Client: My target is an iron-dependent repressor of the DtxR family from Pseudobutyrivibrio, and my binder is a nanobody.

Target: MNKASEDYIKNIYILKQDKAHLHSVDLAKELGLSRASVSRAMSNLRKDNIIVMKEDGEIEFTIKGQKIAEVIIDKYVTLTGFLQDVAGVDEETAKEDACKIEHYISDDTYAGIKQFIIAHPEL

Starting nanobody: QVQLVESGGGLVQPGGSLRLSCAASRSLFLFYAMGWYRQAPGKERESVASHKGGGSTEYADSVKGRFTISRDNAKNTVYLQMNSLKPEDTAVYYCTTEGYFGLRDSWGQGTQVTVSS

Predicted structure:
């Protein structure tokens, strides 16, 4: 799965925490993207069985999509926290840097970071 | 470290309402499963309400229809709106989250709710 698709999945998950009913127009508005770009991305996610869309444009994750989103969010939140706690950067910097690296680190590297966090409860 | 701070507790008459707040020190912790627990004197701590990933909510049977959990990500805050309060709702209420996505839990210090005539 490419970076652009993962970023869309991440943002859908985040916005659904605030909105009981997330529509594709809300996604375009919140991300500052064209409706055409969002429509194409939603079509691709729908083809991959990651989301379903109601006729009014409401977006819901499938069971598969929910699991994928949780993995993506786990990496984002864990890396952000790790950077704050270990590198000492502020939250805004940590979020930005986590976004830059979360798509490119190996699963083994991520697993090592999680084990470090477990071993250091003082963080 | 993540800090959770509860507020909004107090003394209220039966039938009254309170809104509890739980402020998180980091904004991304609201994306974890968040919950409210309570502990009455001499009883075990019990789950009251939870807001899970994907937006679903769950409630203890004893509070369904009376309590509502919600989030305000702009304020890094989770709320518990408690309506139609009963004396049996008297307890210390705790906010929780699964810090670092289930690697460890974070808990607040608790806020006292007392429902008495």
């Amino acid at each position: 799965m490419n970076k652009a698709s993962e970023d869309y999945i991440k943002n859908i998950y985040i916005l659904k925490q605030d909105k009981a009913h997330l529509h594709s127009v809300d996604l375009a508005k919140e991300l500052g993207l064209s409706r055409a770009s969002v429509s194409r991305a939603m079509s691709n996610l729908r083809k991959d069985n990651i989301i379903v869309m109601k006729e009014d444009g409401e977006i819901e994750f499938t069971i598969k999509g929910q699991k994928i989103a949780e993995v993506i969010i786990d990496k984002y939140v864990t890396l952000t926290g790790f950077l704050q706690d270990v590198a000492g950067v502020d939250e805004e910097t940590a979020k930005e840097d986590a976004c830059k690296i979360e798509h490119y680190i190996s699963d083994d590297t991520y697993a090592g970071i999680k084990q470090f966090i477990i071993a250091h409860p003082e963080l | 470290q993540v800090q959770l701070v509860e507020s909004g507790g107090g003394l209220v008459q039966p039938g009254g309402s309170l809104r509890l707040s739980c402020a998180a020190s980091r904004s991304l912790f609201l994306f974890y499963a968040m919950g409210w627990y309570r502990q009455a004197p001499g009883k075990e701590r019990e789950s009251v309400a939870s807001h899970k990933g994907g937006g679903s909510t769950e409630y203890a049977d004893s509070v369904k229809g009376r309590f509502t959990i919600s989030r305000d990500n702009a304020k890094n805050t989770v709320y518990l709106q408690m309506n139609s309060l009963k004396p049996e709702d008297t307890a210390v209420y705790y906010c929780t989250t699964e810090g670092y996505f289930g690697l460890r839990d974070s808990w607040g210090q608790g806020t006292q709710v007392t429902v008495s005539s």

Where does it sit?

Consultant: On a mostly helical surface, including target Y13 to D18, E70 to K95, and the C-terminal stretch. Every structure and outcome here is computed, and none is measured. Numbering is sequential along each chain. Each step is compared with the template, the best design so far.

Client: If we swap in S27->F, F31->L and F101->M, does the binder hold on any differently?

Consultant: Yes, it is predicted to lose hold. In the template, S27 hydrogen-bonds to target E91 and K95, F31 rests against target I14 and Q17, and F101 against target E70 and D74. The variant cannot be placed reliably, so the cause stays open.

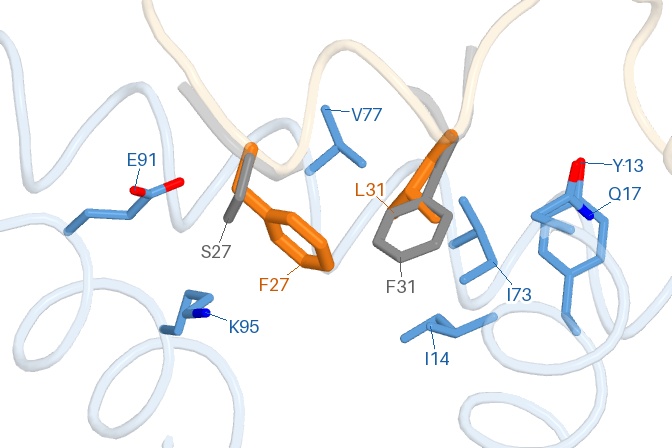
F31->L and S27->F near target Y13, Q17 and E91, with old side chains gray, new ones orange and target residues blue. Here and below, any dashes link polar atoms that lie close in one sampled model; the description keeps to bonds found in a majority of the models.

Client: How do Y100->S and L103->P look for binding?

Consultant: Promising: predicted binding improves, and both enter the template. Surprisingly, Y100 gives up target T78, G81, D85 and I117, L103 gives up target K114, I117 and I118, and neither replacement makes steady contact. Binder Y32, however, gains a hydrogen bond to target D74. A slimmer, stiffer CDR3 may seat better.

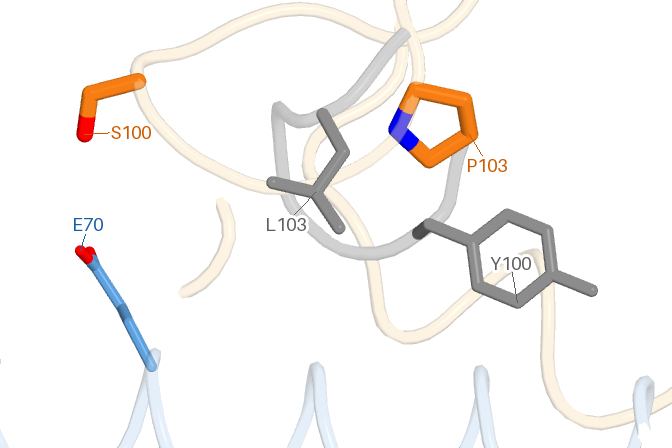
Y100->S and L103->P near target E70, with the old binder laid onto the new pose.

Client: Do L28->I, Y32->I and G53->S reduce binding?

Consultant: Yes, predicted binding falls sharply, with no dependable pose. Template L28 nestles among target Y76, V77, T80 and K95, Y32 bonds to target D74, and G53's backbone to target Q17. Isoleucine branches differently from leucine and lacks tyrosine's hydroxyl, either of which might matter.

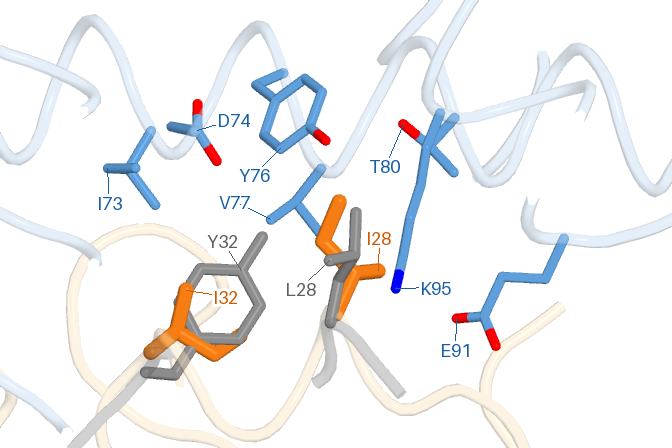
L28->I and Y32->I near target D74, Y76, V77 and T80.

Client: Is F31->V with D105->P better, worse or the same as the template?

Consultant: Better, by prediction, and both are kept. F31 touches target I14 and I73, with a backbone bond to Y13; the smaller V31 lies against target Y13 and I73. Binder L30 now reaches target Q17, and F101 target Y13, suggesting a closer fit. Binder position 105 makes no lasting contact either way, though proline could act indirectly.

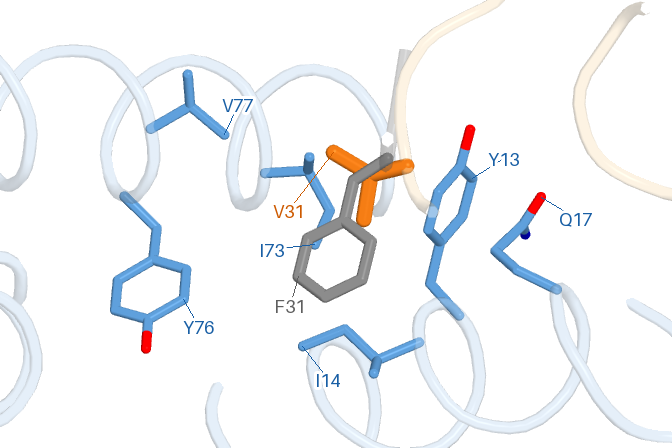
F31->V near target Y13, I14 and I73.

Client: Does G54->T with G102->N gain or lose affinity?

Consultant: It loses much predicted affinity. The glycines' backbone bonds, to target Q17 and D74 respectively, disappear. T54 meets target Q66 instead, and N102 finds no stable partner. Glycine permits unusual backbone angles, which these loops may need.

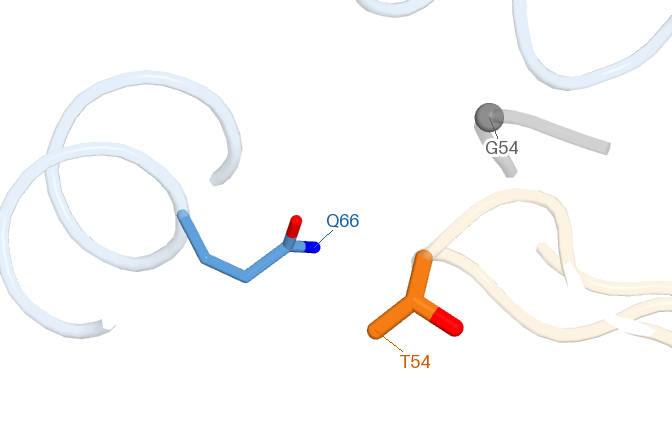
G54->T near target Q66, with the old binder laid onto the new pose.

Client: With V31->F and G102->P, does the binder hold on differently?

Consultant: Yes, its modelled hold weakens. The restored F31 touches target I14, I73 and V77, but P102 only grazes target D74. Proline has no backbone NH to donate, which may explain why glycine's hydrogen bond is lost.

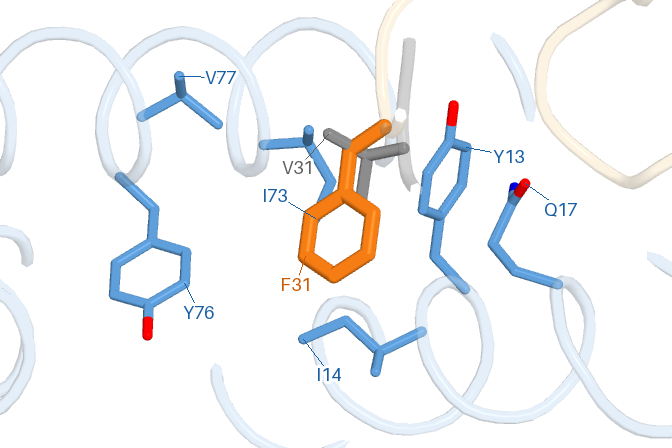
V31->F near target Y13, I14, I73 and V77.

Client: How do R26->S and S27->A look?

Consultant: Unremarkable, with predicted binding about unchanged, so the template stays. A27 loses serine's hydrogen bonds to target E91 and K95, while S26 gains one to E91, which arginine only brushes. One change may offset the other.

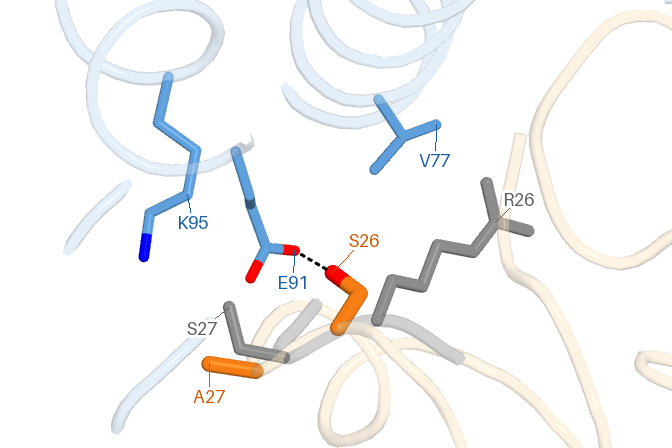
R26->S and S27->A near target E91 and K95.

Client: Do L30->M and F101->L reduce binding?

Consultant: Yes, they are expected to reduce it. L30 sits against target I14 and Q17, which methionine merely skims. F101 spans target Y13, E70, I73, D74 and V77, whereas leucine keeps only I73 and D74. Both replacements are hydrophobic, so shape probably matters too.

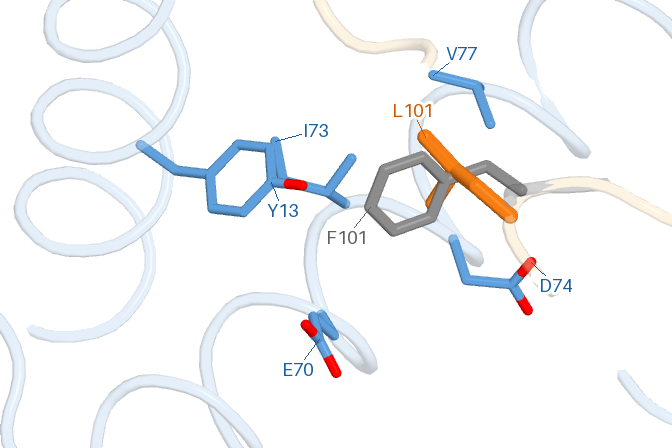
F101->L near target Y13, E70, I73, D74 and V77.

Client: Is R26->F with F101->Y better, worse or the same?

Consultant: Far worse in the prediction, with no trustworthy pose. R26 hardly reaches target E91, while F101 covers the patch around target I73 and V77. An added hydroxyl might fit badly there, but the contacts cannot settle it.

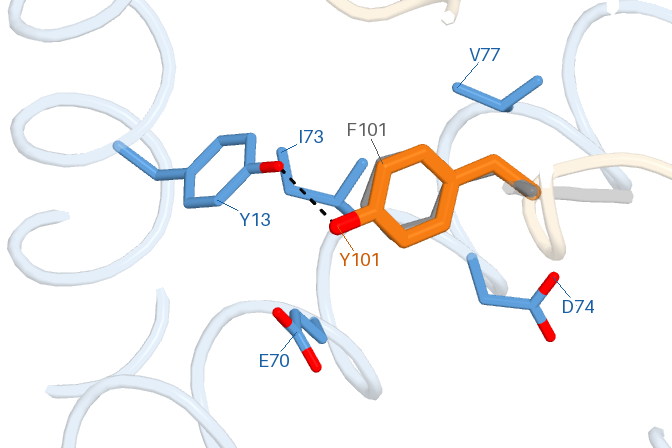
F101->Y near target Y13, I73 and V77.

Client: Do G102->L, P103->H and R104->N gain or lose affinity?

Consultant: They lose predicted affinity heavily, leaving the pose uncertain. In this template, G102 bonds to target D74, P103 leans on target T78, I117 and I118, and R104 bonds to the backbone of those isoleucines. Replacing all three plausibly disrupts CDR3's shape and reach.

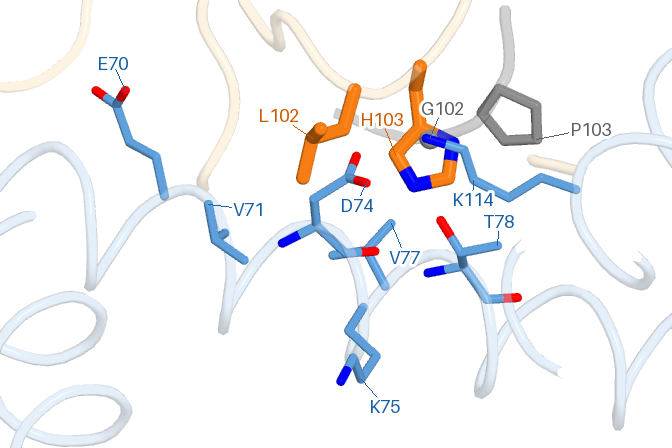
G102->L and P103->H near target D74, T78 and K114, with the variant laid onto the earlier pose.

Client: If we swap in S100->P and F101->I, does the hold change?

Consultant: Yes, the binder is predicted to hold on better, and both carry forward. P100 meets target E70, where serine has no steady partner. I101 loses target Y13 but retains E70, I73, D74 and V77. Proline may brace the loop while isoleucine covers the helix compactly.

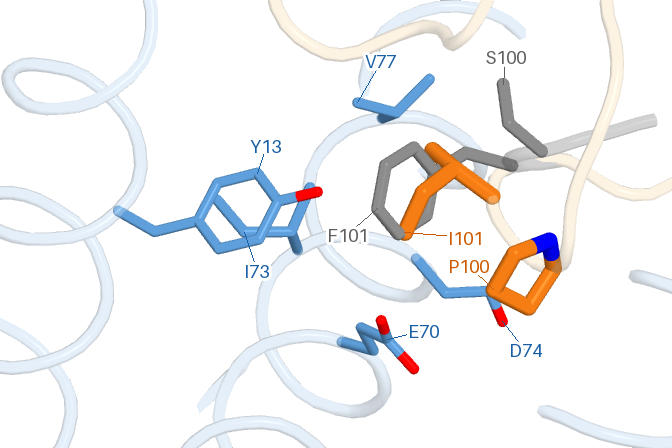
S100->P and F101->I near target E70, I73, D74 and V77.

Client: How do R26->T, A33->E and E98->L look?

Consultant: Promising: computed binding improves, and all three join the template. R26, by now in a salt bridge with target D85, gives way to a threonine that hydrogen-bonds to target E91. Binder R104 adds a bond to target H120's backbone. Binder positions 33 and 98 make no steady contact before or after, but may share the credit indirectly.

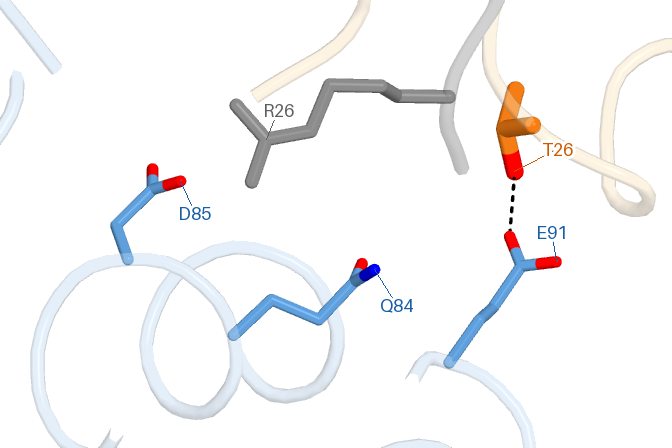
R26->T near target Q84, D85 and E91.

Client: Do L28->F and Y32->F reduce binding?

Consultant: Yes, modelled binding drops. F28 keeps leucine's target partners, Y76, V77, T80 and K95, but F32 loosens tyrosine's contact with V77, and binder L30 leaves target I14. The extra bulk at 28 may displace CDR1.

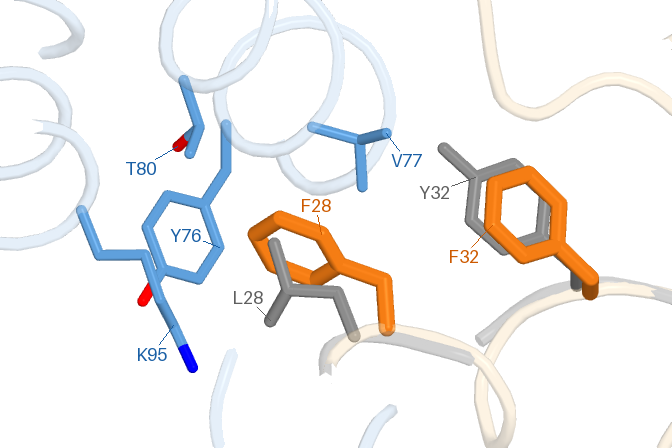
L28->F and Y32->F near target Y76, V77, T80 and K95.

Client: Is T26->Y with S27->R better, worse or the same?

Consultant: Far worse, as predicted binding goes. Y26 trades target E91 for the backbone of target V77 and G81. R27 keeps the backbone bond to E91 but loses serine's side-chain bonds and puts positive charge beside target K95. Repulsion and crowding are likely contributors.

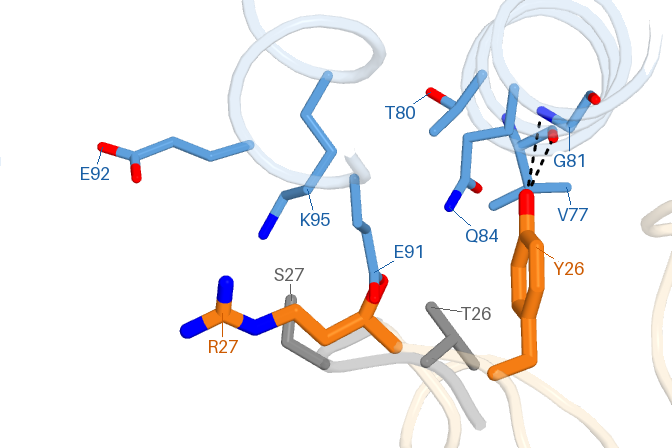
T26->Y and S27->R near target V77, G81, E91 and K95.

Client: Does L28->F with I101->S gain or lose affinity?

Consultant: It loses a great deal of computed affinity. F28 again keeps leucine's partners, but S101 scarcely reaches target I73 and V77 and loses E70. The drop exceeds that of the earlier L28->F pair, suggesting that isoleucine's nonpolar bulk matters.

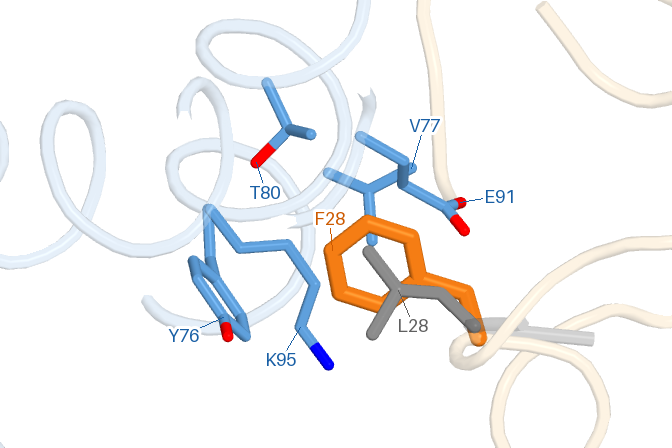
L28->F near target Y76, V77, T80 and K95.

Client: With S27->G and L30->D, does the binder hold on differently?

Consultant: Yes, its predicted hold is much weaker. G27 keeps the backbone bond to target E91 but has no hydroxyl for E91 and K95. D30 makes only glancing contact with target I14 and Q17, and its charge probably suits that spot less than leucine's hydrocarbon does.

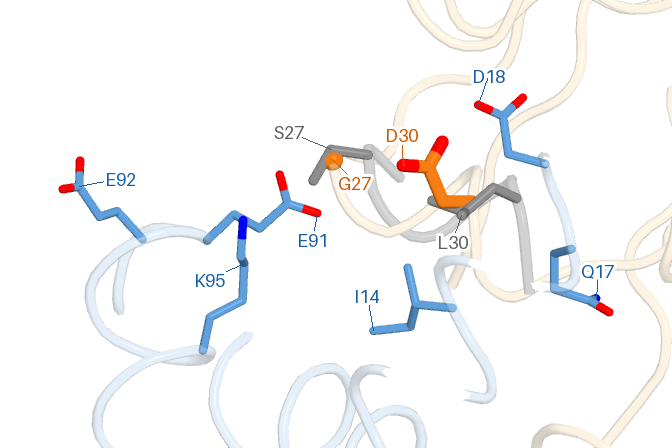
S27->G and L30->D near target I14, Q17, E91 and K95.

Client: How do Y32->F and I101->R look?

Consultant: Poor; predicted binding deteriorates badly. F32 still rests on target V77, but R101 turns to hydrogen-bond with target Y13, abandoning E70, I73 and V77. A long, charged side chain seems a poor replacement for that compact packing.

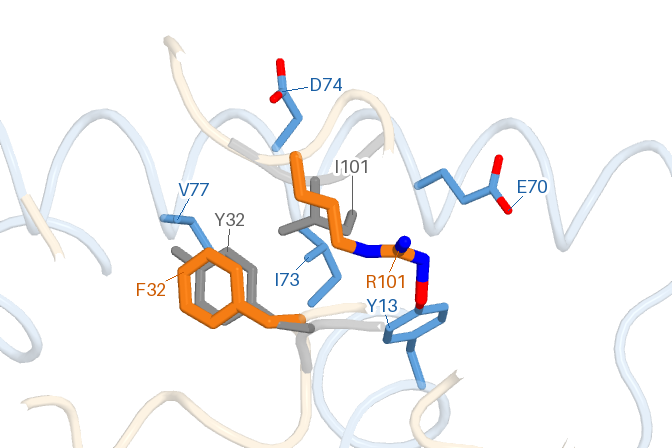
Y32->F and I101->R near target Y13, E70, I73 and V77.

Client: Which design comes out best?

Consultant: The template carrying R26->T, F31->V, A33->E, E98->L, Y100->S then S100->P, F101->I, L103->P and D105->P. It is predicted to bind far better than the start, with a confidently modelled interface.

Its sequence: QVQLVESGGGLVQPGGSLRLSCAASTSLFLVYEMGWYRQAPGKERESVASHKGGGSTEYADSVKGRFTISRDNAKNTVYLQMNSLKPEDTAVYYCTTLGPIGPRPSWGQGTQVTVSS

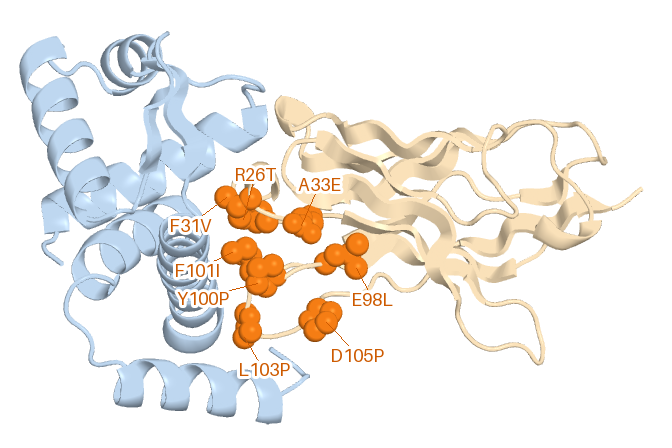
The whole final complex, target pale blue and binder pale orange, with side chains that differ from the start as orange spheres.

Client: So what does this target want from a binder?

Consultant: The predictions favor a compact hydrophobic center: binder L28 against target Y76, V77 and T80, L30 against target I14 and Q17, V31 and I101 around target I73, and Y32 on target V77. At one edge, they favor small hydroxyl side chains at binder 26 and 27, facing target E91 and K95. In CDR3, they favor G102's backbone bonding to target D74, prolines at 100 and 103, and R104 reaching the target's C-terminal backbone.

They disfavor variants with bulky residues at binder 26 to 28, positive charge near target K95, aspartate at binder 30, polar or charged residues at binder 101, or a replacement for G102. Because the substitutions come in groups, each single-position preference remains an inference.